# Designing a minibinder against a DUF1801 domain-containing protein, edit by edit

The target is a DUF1801 domain-containing protein from Xanthocytophaga.

Target sequence: MTVLDYIYEQPKELQPILLTLRHLILDSSPQVQEHFDGVPFYTYHRLFCYLNITKTHVTLGMCQGRNLSNEQGILTGNGKQVKHIVVKSLQTIPTTGIREILQEALLVNELHEETKKRKKRQKHSQN

Starting binder, 65 residues: SEENEEGLSPEEKIHHRMAIDLKKAAKEGPEAVRAAFEKYSDEIENSPLPIEVQAAVLKAILVLQ

Modelled complex:
């Protein structure tokens, strides 16, 4: 099942929201990869974000958790792994804020990747 | 499964075990998921995870939602 197949099976009211968020996610970087396993999820070096739904709204889950500043004030949740943006209608999508959060999250994943590469070089030179 | 760990690097063994534990925890419920996240917090934050491990992490995250 593709992500588009999944989206078109959802309630009609949520489909435009899901399509818009999907576009914002994929437009954030050409290196973002799209996957499906129960829900759409995205990777950039590691887990990046996912889309989930309830009966009435869409949730964009940001997998960088507490590493996101939330300067935009639109992230909710107290989890270490995930913070959420709740979107209830097409008209209320905080597009600018979401773009900014996506860019911050790409940077967080890049910094983790650089930290991994540094640790691997140090481990290699000690051996 | 555990019997298929032969020939894996130490990092690959951890990731294999992690995927098993996270999938089990997701079936058991939120308390088991929180315990598994605590057990593997360093790997989740600091390690590159194979896509199947990343999917297991996500399924566990969804249990907490």
């Amino acid at each position: 099942m593709t992500v588009l197949d999944y989206i078109y099976e959802q309630p009609k009211e949520l489909q435009p929201i899901l399509l818009t968020l999907r576009h914002l996610i994929l437009d954030s970087s050409p290196q973002v990869q799209e996957h499906f396993d129960g829900v759409p999820f995205y990777t950039y070096h590691r887990l990046f974000c996912y889309l989930n739904i309830t009966k009435t709204h869409v949730t964009l889950g940001m997998c960088q958790g507490r590493n996101l500043s939330n300067e935009q004030g639109i992230l909710t949740g107290n989890g270490k792994q995930v913070k959420h943006i709740v979107v209830k209608s097409l008209q209320t999508i905080p597009t600018t804020g979401i773009r900014e959060i996506l860019q911050e999250a790409l940077l967080v994943n890049e910094l983790h990747e650089e930290t991994k590469k540094r640790k691997k070089r140090q481990k290699h030179s000690q051996n | 499964s555990e019997e298929n760990e032969e020939g894996l690097s130490p990092e690959e063994k951890i990731h294999h075990r992690m995927a098993i534990d996270l999938k089990k925890a997701a079936k058991e419920g939120p308390e088991a998921v929180r315990a598994a996240f605590e057990k593997y917090s360093d790997e989740i934050e600091n390690s590159p995870l194979p896509i199947e491990v990343q999917a297991a992490v996500l399924k566990a995250i969804l249990v907490l939602q």

Everything said here about structure or binding is computed by a model; none of it has been measured in a lab.

## 1. Glutamine 54 to methionine, alanine 55 to tryptophan

Both residues sit on the binder's third helix. Gln54 packs against the target's Arg46 and Leu47, and its side chain hydrogen-bonds to the backbone of Leu47. Ala55 makes only light contact with target Asp37 and Phe41. The pair is predicted to be deleterious, so the starting design remains the incumbent. The model does not settle on a placement for the variant, so its new contacts can't be read. One plausible problem is size: tryptophan is far larger than the alanine it replaces.

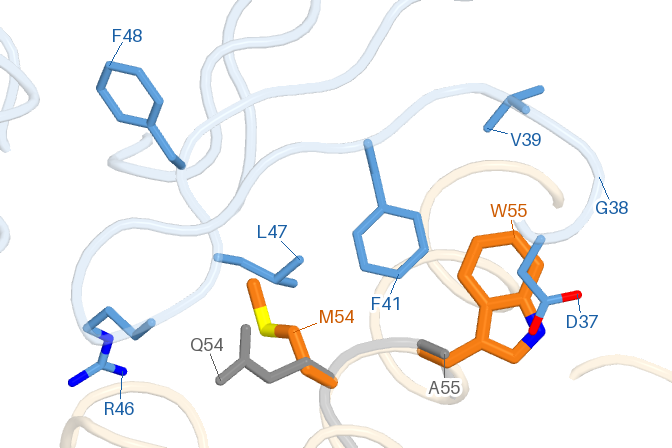
Glutamine 54 to methionine and alanine 55 to tryptophan, laid onto the earlier design's pose, near target Asp37, Phe41, Arg46 and Leu47; old side chains gray, new ones orange, target residues blue. Only one of the repeated predictions is pictured each time, with dashes for its possible hydrogen bonds; only those that persist from model to model count as bonds in the text.

## 2. Isoleucine 51 to tyrosine, glutamine 54 to histidine

Ile51, one turn before Ala55 on helix 3, packs on target His35 and Phe41. Gln54 has the Arg46 and Leu47 contacts described above. This pair is expected to hurt binding, and the incumbent stays. No trustworthy pose comes back. Tyrosine is bulkier than isoleucine and carries a polar hydroxyl, which may suit the spot beside His35 and Phe41 less well, but histidine 54 could equally be at fault.

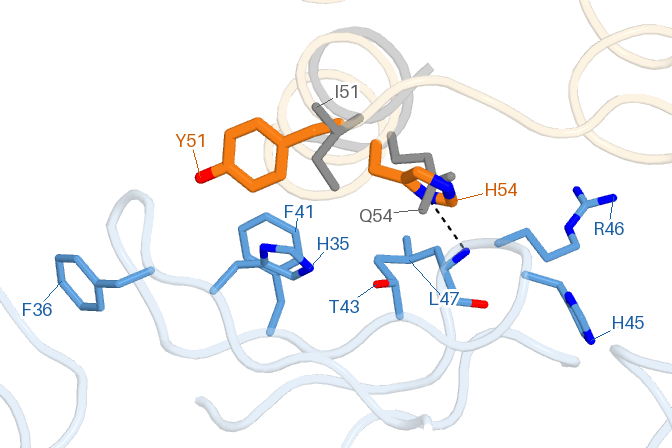
Isoleucine 51 to tyrosine and glutamine 54 to histidine, with target His35, Phe41, Arg46 and Leu47 among the residues drawn.

## 3. Glutamine 54 to glycine, leucine 62 to serine

Gln54 is edited again, this time together with Leu62, near the end of helix 3, which packs on target Val39 and Tyr50. The predicted effect is strongly negative, and the incumbent is unchanged. The interface is not modelled with any confidence. Both edits remove side-chain bulk, and serine also swaps a nonpolar group for a polar one, so lost packing is a reasonable guess.

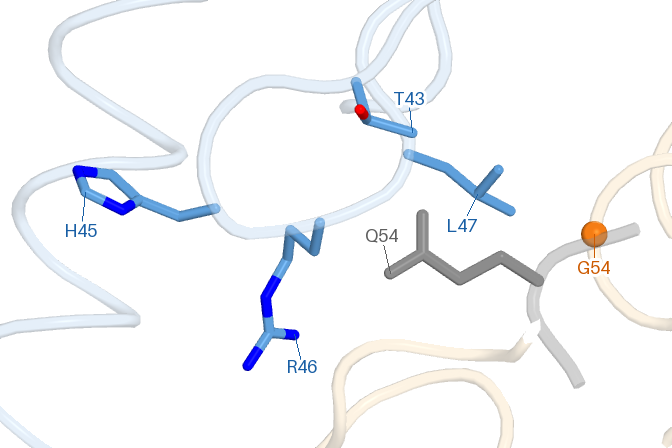
Glutamine 54 to glycine, with target Thr43, His45, Arg46 and Leu47.

## 4. Phenylalanine 37 to lysine, alanine 55 to leucine

Phe37 is on helix 2 and packs on the target's Gln81. Ala55 lies lightly against Asp37 and Phe41. Together these edits are predicted to weaken binding severely, so neither is kept. Again the model commits to no clear arrangement. Leucine is smaller than the tryptophan of round 1 but still larger than alanine, so crowding at 55 could contribute here too; the lysine may matter as well.

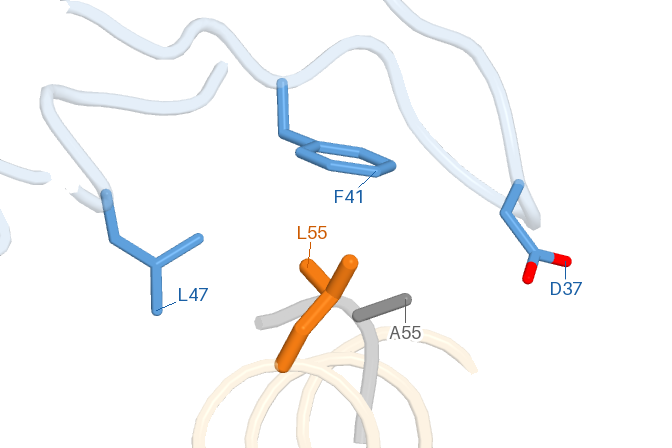
Alanine 55 to leucine, with target Asp37, Phe41 and Leu47.

## 5. Glutamate 45 to lysine, isoleucine 51 to glutamine

Glu45, on helix 2, hydrogen-bonds to target Arg46 through its backbone, not its side chain. Ile51 packs on His35 and Phe41. The double edit is expected to reduce affinity, and the incumbent holds. The variant's contacts are left unresolved. Glutamine puts a polar group where isoleucine had offered a nonpolar one, a likely cost, though lysine 45 also brings positive charge near target Arg46.

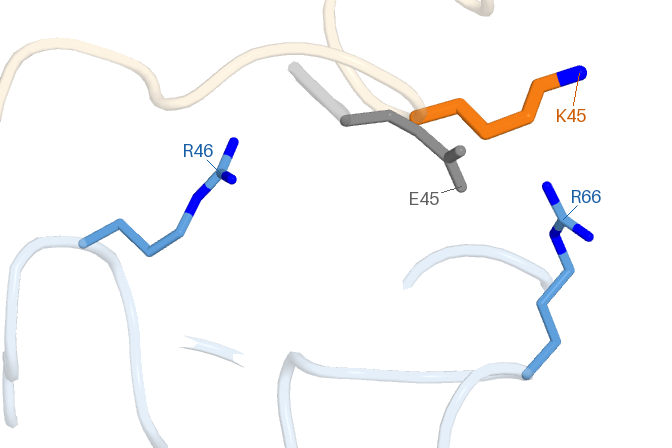
Glutamate 45 to lysine, with target Arg46 and Arg66.

## 6. Valine 57 to threonine, leucine 58 to isoleucine

These are neighbors on helix 3. Val57 packs on target Leu47, and Leu58 packs on Phe41 and Tyr50. The change is predicted to be roughly neutral, and the incumbent is retained. Thr57 loses its steady contact, while Ile58 keeps Phe41 and Tyr50 and adds Leu47. Gln54's hydrogen bond to the Leu47 backbone also disappears. Since isoleucine is as nonpolar as leucine, its packing may offset what is lost nearby.

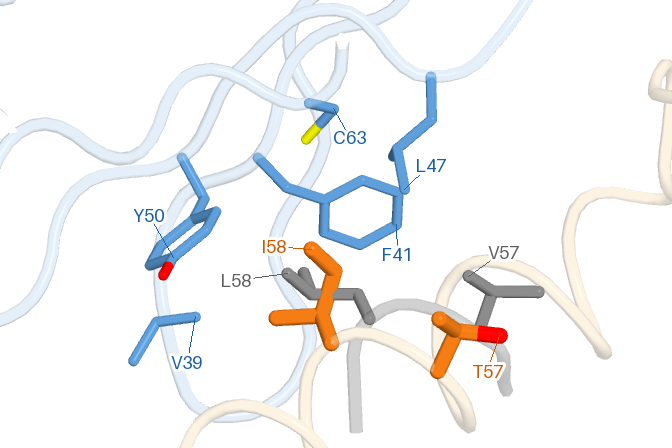
Valine 57 to threonine and leucine 58 to isoleucine, with target Val39, Phe41, Leu47 and Tyr50 among the residues drawn.

## 7. Isoleucine 61 to asparagine, glutamine 65 to leucine

Ile61, late in helix 3, packs on target Tyr50, Gln81 and Val82. Gln65, at the binder's very end, packs on and hydrogen-bonds to target His84. The predicted effect is negative, and both edits are dropped. No dependable contacts emerge. The pair exchanges polarity in the unhelpful direction at both sites: asparagine is polar where packing was needed, and leucine's side chain cannot hydrogen-bond. That is an inference, and the two costs can't be separated.

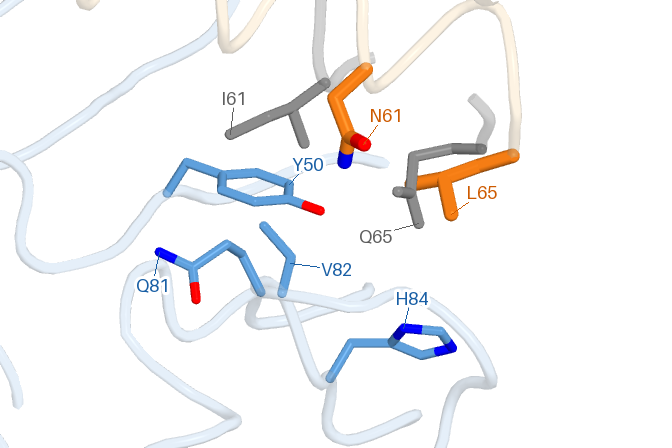
Isoleucine 61 to asparagine and glutamine 65 to leucine, with target Tyr50, Gln81, Val82 and His84.

## 8. Isoleucine 51 to methionine, leucine 58 to asparagine

Ile51 contacts His35 and Phe41; Leu58 contacts Phe41 and Tyr50. This combination is predicted to be deleterious, leaving the incumbent in place. The new pose is too uncertain to interpret. Methionine is still nonpolar, so the more suspicious edit is asparagine, a polar side chain facing two aromatic target residues.

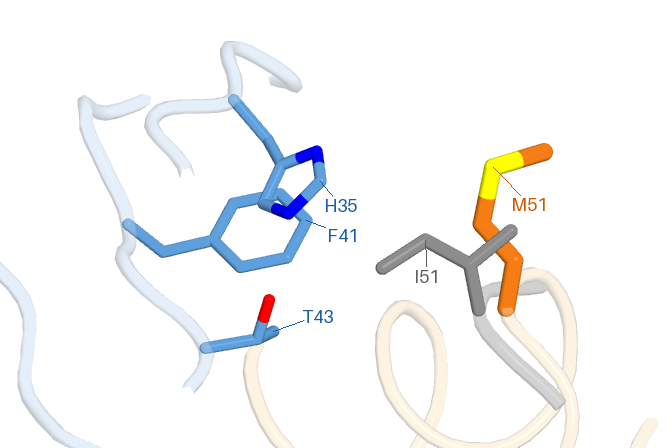
Isoleucine 51 to methionine, laid onto the earlier design's pose, with target His35, Phe41 and Thr43.

## 9. Isoleucine 44 to leucine, glutamate 45 to glutamine

Both residues lie toward the end of helix 2, and both reach target Arg46 through backbone hydrogen bonds. The model expects essentially no change, and the incumbent is kept. Both hydrogen bonds survive. That fits the chemistry, since the backbone makes these contacts and the new side chains are similar in size to the old.

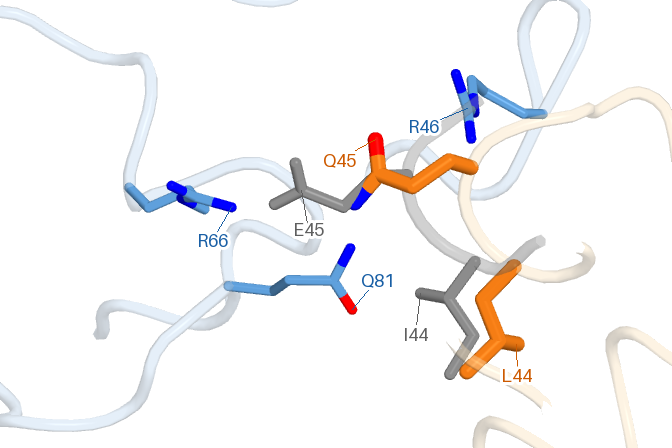
Isoleucine 44 to leucine and glutamate 45 to glutamine, with target Arg46, Arg66 and Gln81.

## 10. Serine 47 to alanine, leucine 58 to lysine

Ser47 is in the loop between helices 2 and 3 and grazes target Arg46. Leu58 is the helix 3 residue packed on Phe41 and Tyr50. Binding is predicted to drop sharply, so the incumbent stands. The model offers no reliable view of the variant. A charged lysine in place of a nonpolar leucine is the likelier problem, in line with the asparagine result of round 8.

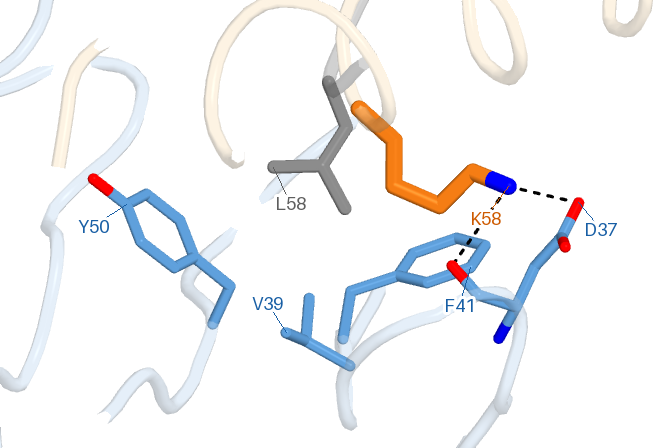
Leucine 58 to lysine, with target Asp37, Val39, Phe41 and Tyr50.

## 11. Asparagine 46 to aspartate, proline 48 to aspartate

Asn46 ends helix 2 without a steady target contact. Pro48, in the following loop, packs on target Lys116. The pair is predicted to be beneficial, and both aspartates carry forward in a new incumbent. Asp46 forms a salt bridge with target Lys119, and Asp48 forms one with Lys116. Negative charge facing a lysine-rich helix is a natural explanation, though this round can't say which aspartate matters more.

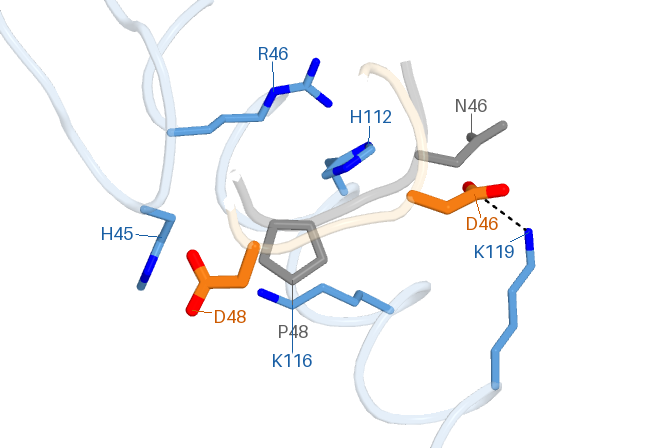
Asparagine 46 to aspartate and proline 48 to aspartate, with target Arg46, His112, Lys116 and Lys119 among the residues drawn.

## 12. Serine 47 to lysine, glutamine 65 to proline

In the new incumbent, Ser47 lightly touches target Lys116, and Gln65 hydrogen-bonds to target His84. These edits are expected to hurt badly, and neither is adopted. The resulting interface can't be modelled with confidence. Lysine 47 would bring positive charge toward Lys116, which should repel it, while proline 65 lacks the side-chain amide of glutamine.

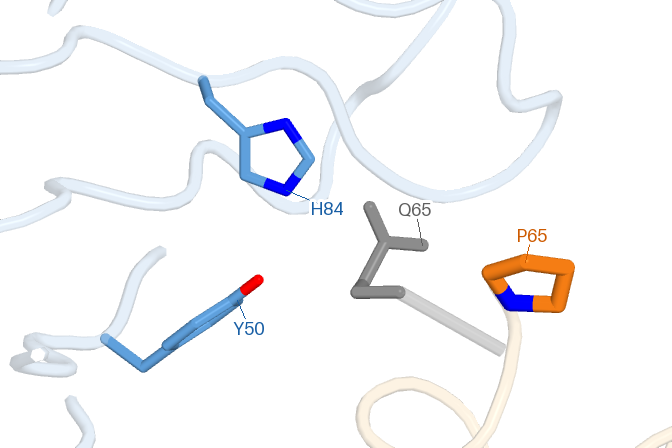
Glutamine 65 to proline, laid onto the earlier design's pose, with target Tyr50 and His84.

## 13. Serine 41 to alanine, glutamine 54 to methionine

Ser41, on helix 2, has no steady contact with the target. Gln54 still packs on Arg46 and Leu47 and hydrogen-bonds to the Leu47 backbone. The pair is predicted to strengthen binding, so both edits join the incumbent. Met54 keeps the packing on Arg46 and Leu47 but gives up the hydrogen bond. Its flexible, nonpolar side chain may suit Leu47 well, yet alanine 41 could also contribute. The same methionine was in round 1's losing pair, which leaves tryptophan 55 looking like the weaker partner there.

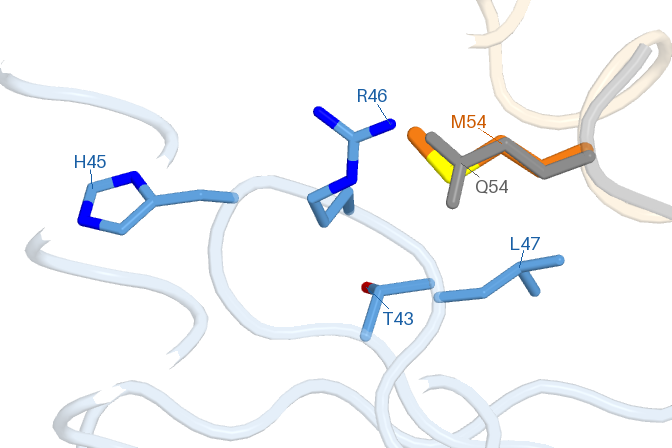
Glutamine 54 to methionine, with target Thr43, His45, Arg46 and Leu47.

## 14. Alanine 35 to lysine, aspartate 46 to asparagine

Ala35, on helix 2, is away from the target. Asp46, gained in round 11, now makes only glancing contact with target Lys116, Lys119 and Lys120. This round is predicted to be beneficial, and the incumbent takes both edits, returning position 46 to its original asparagine. Lys35 touches nothing on the target, and Asn46 lightly meets Lys116 and Lys119. The contacts don't account for the gain, but they do suggest that a charge at 46 isn't essential.

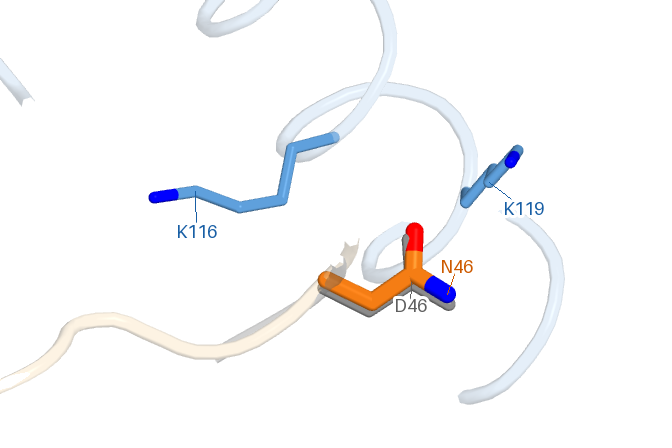
Aspartate 46 to asparagine, with target Lys116 and Lys119.

## 15. Alanine 19 to serine, phenylalanine 37 to methionine

Neither Ala19, on helix 1, nor Phe37 has a steady target contact in this incumbent. The outcome is predicted to be neutral, and the incumbent continues as it was. Ser19 stays clear of the target, Met37 brushes Gln81, and Ile61 picks up packing on Gln81. Those contacts are evidently too minor to shift the prediction.

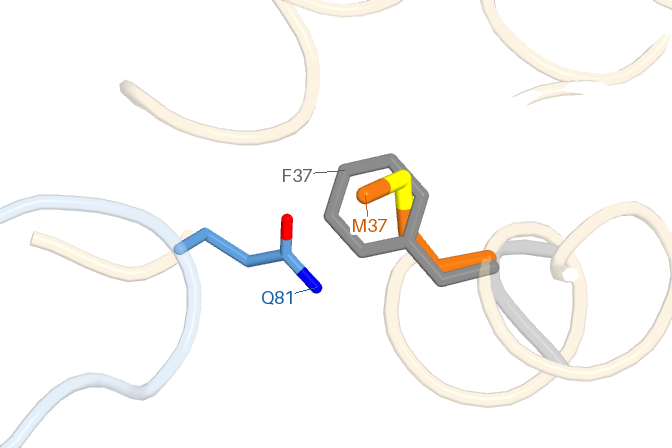
Phenylalanine 37 to methionine, with target Gln81.

## 16. Valine 57 to isoleucine, lysine 59 to glutamate

Val57 packs on target Leu47, and Lys59, also on helix 3, lightly touches target Asp37. Little difference is expected, so the incumbent remains. Ile57 keeps the Leu47 packing, Glu59 has no steady contact, and Glu45's backbone hydrogen bond to Arg46 is lost. Isoleucine preserves the nonpolar character at 57, while the light Lys59 contact appears to be worth little.

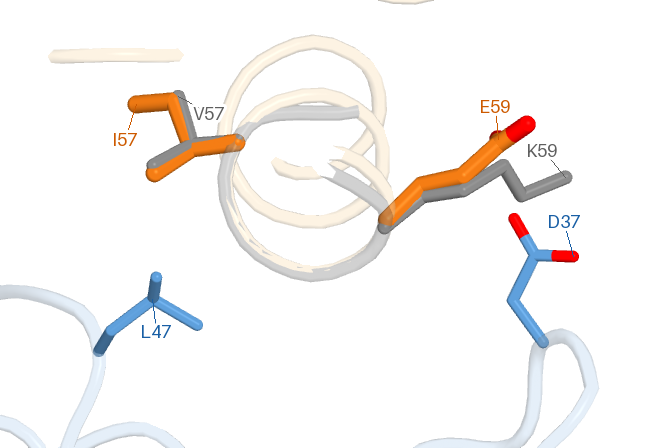
Valine 57 to isoleucine and lysine 59 to glutamate, with target Asp37 and Leu47.

## 17. Glutamate 45 to threonine, asparagine 46 to tyrosine

Glu45 packs on target His112, and its backbone hydrogen-bonds to Arg46 and His112. Asn46 lightly touches Lys116 and Lys119. The pair is predicted to be highly deleterious and is not kept. Thr45 retains the packing and the Arg46 bond but not the backbone bond to His112. Tyr46 packs on His112 and gains its own backbone bond to Arg46, while Ile44 loses one. With Ile61 and Gln65 also gaining contacts to Tyr50, the contact pattern doesn't explain so large a drop.

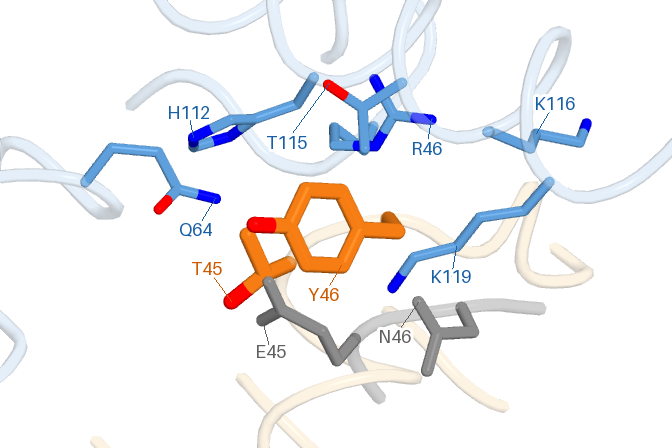
Glutamate 45 to threonine and asparagine 46 to tyrosine, with target Arg46, His112, Lys116 and Lys119 among the residues drawn.

## 18. Glutamate 45 to tryptophan, aspartate 48 to tryptophan

Glu45 has the Arg46 and His112 contacts just described. Asp48 forms salt bridges with target Lys116 and Lys120, despite sitting near the like-charged Glu113. Affinity is expected to fall steeply, and the incumbent is untouched. Trp45 shifts to Gln64, Gln81 and Val82, Trp48 hydrogen-bonds to Glu113, and Ile44's bond to Arg46 is gone. Glu11 does reach Lys116, and Leu58 and Ile61 gain packing, but losing the aspartate's charge beside the lysines is a likely cost.

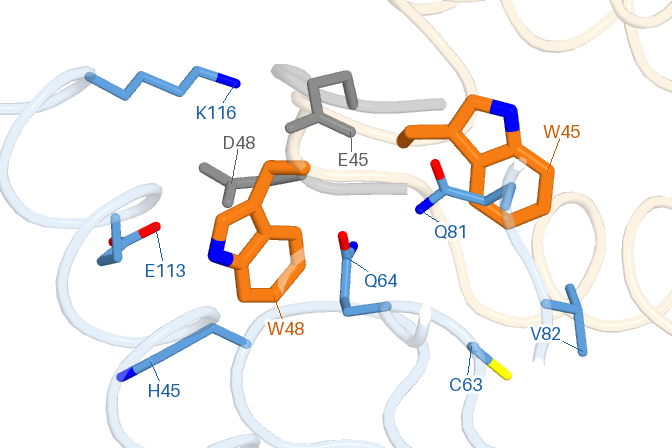
Glutamate 45 to tryptophan and aspartate 48 to tryptophan, with the old binder laid onto the new pose, near target Gln81, Val82, Glu113 and Lys116 among others.

## The final design

The incumbent from round 14 is the overall best, and is predicted to bind far better than the start. It differs by lysine 35, alanine 41, aspartate 48 and methionine 54.

Final binder: SEENEEGLSPEEKIHHRMAIDLKKAAKEGPEAVRKAFEKYADEIENSDLPIEVMAAVLKAILVLQ

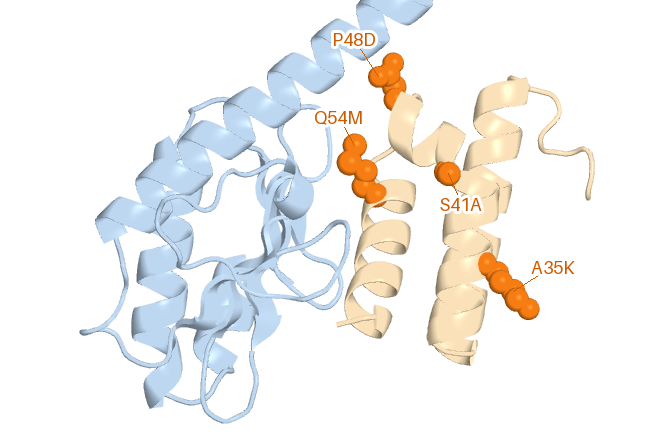
The whole final complex, with the target pale blue, the binder pale orange, and the side chains that differ from the start shown as orange spheres.

## What this target wants from a binder

The predictions favor a nonpolar face on helix 3. Positions 51, 57, 58, 61 and 62 pack around target His35, Val39, Phe41, Leu47, Tyr50 and Val82. Isoleucine or leucine serves at 58, and valine or isoleucine at 57; polar or charged replacements at 51, 58, 61 and 62 appear only in losing pairs. Threonine 57 is tolerated alongside isoleucine 58. Position 54 favors methionine against Arg46 and Leu47, though its gain came together with alanine 41. Position 55 is best kept small, as both larger residues tried there belong to losing pairs.

At the end of helix 2, residues 44 and 45 matter mainly for backbone contacts with Arg46. Leucine 44 with glutamine 45 is tolerated, while lysine, threonine and tryptophan at 45 all come with losses. Near target Lys116 and Lys120, aspartate at 48 is favored and added positive charge is best avoided. Position 46 accepts asparagine or aspartate. The roles of lysine 35 and alanine 41 stay open, since neither touches the target and neither was tested alone.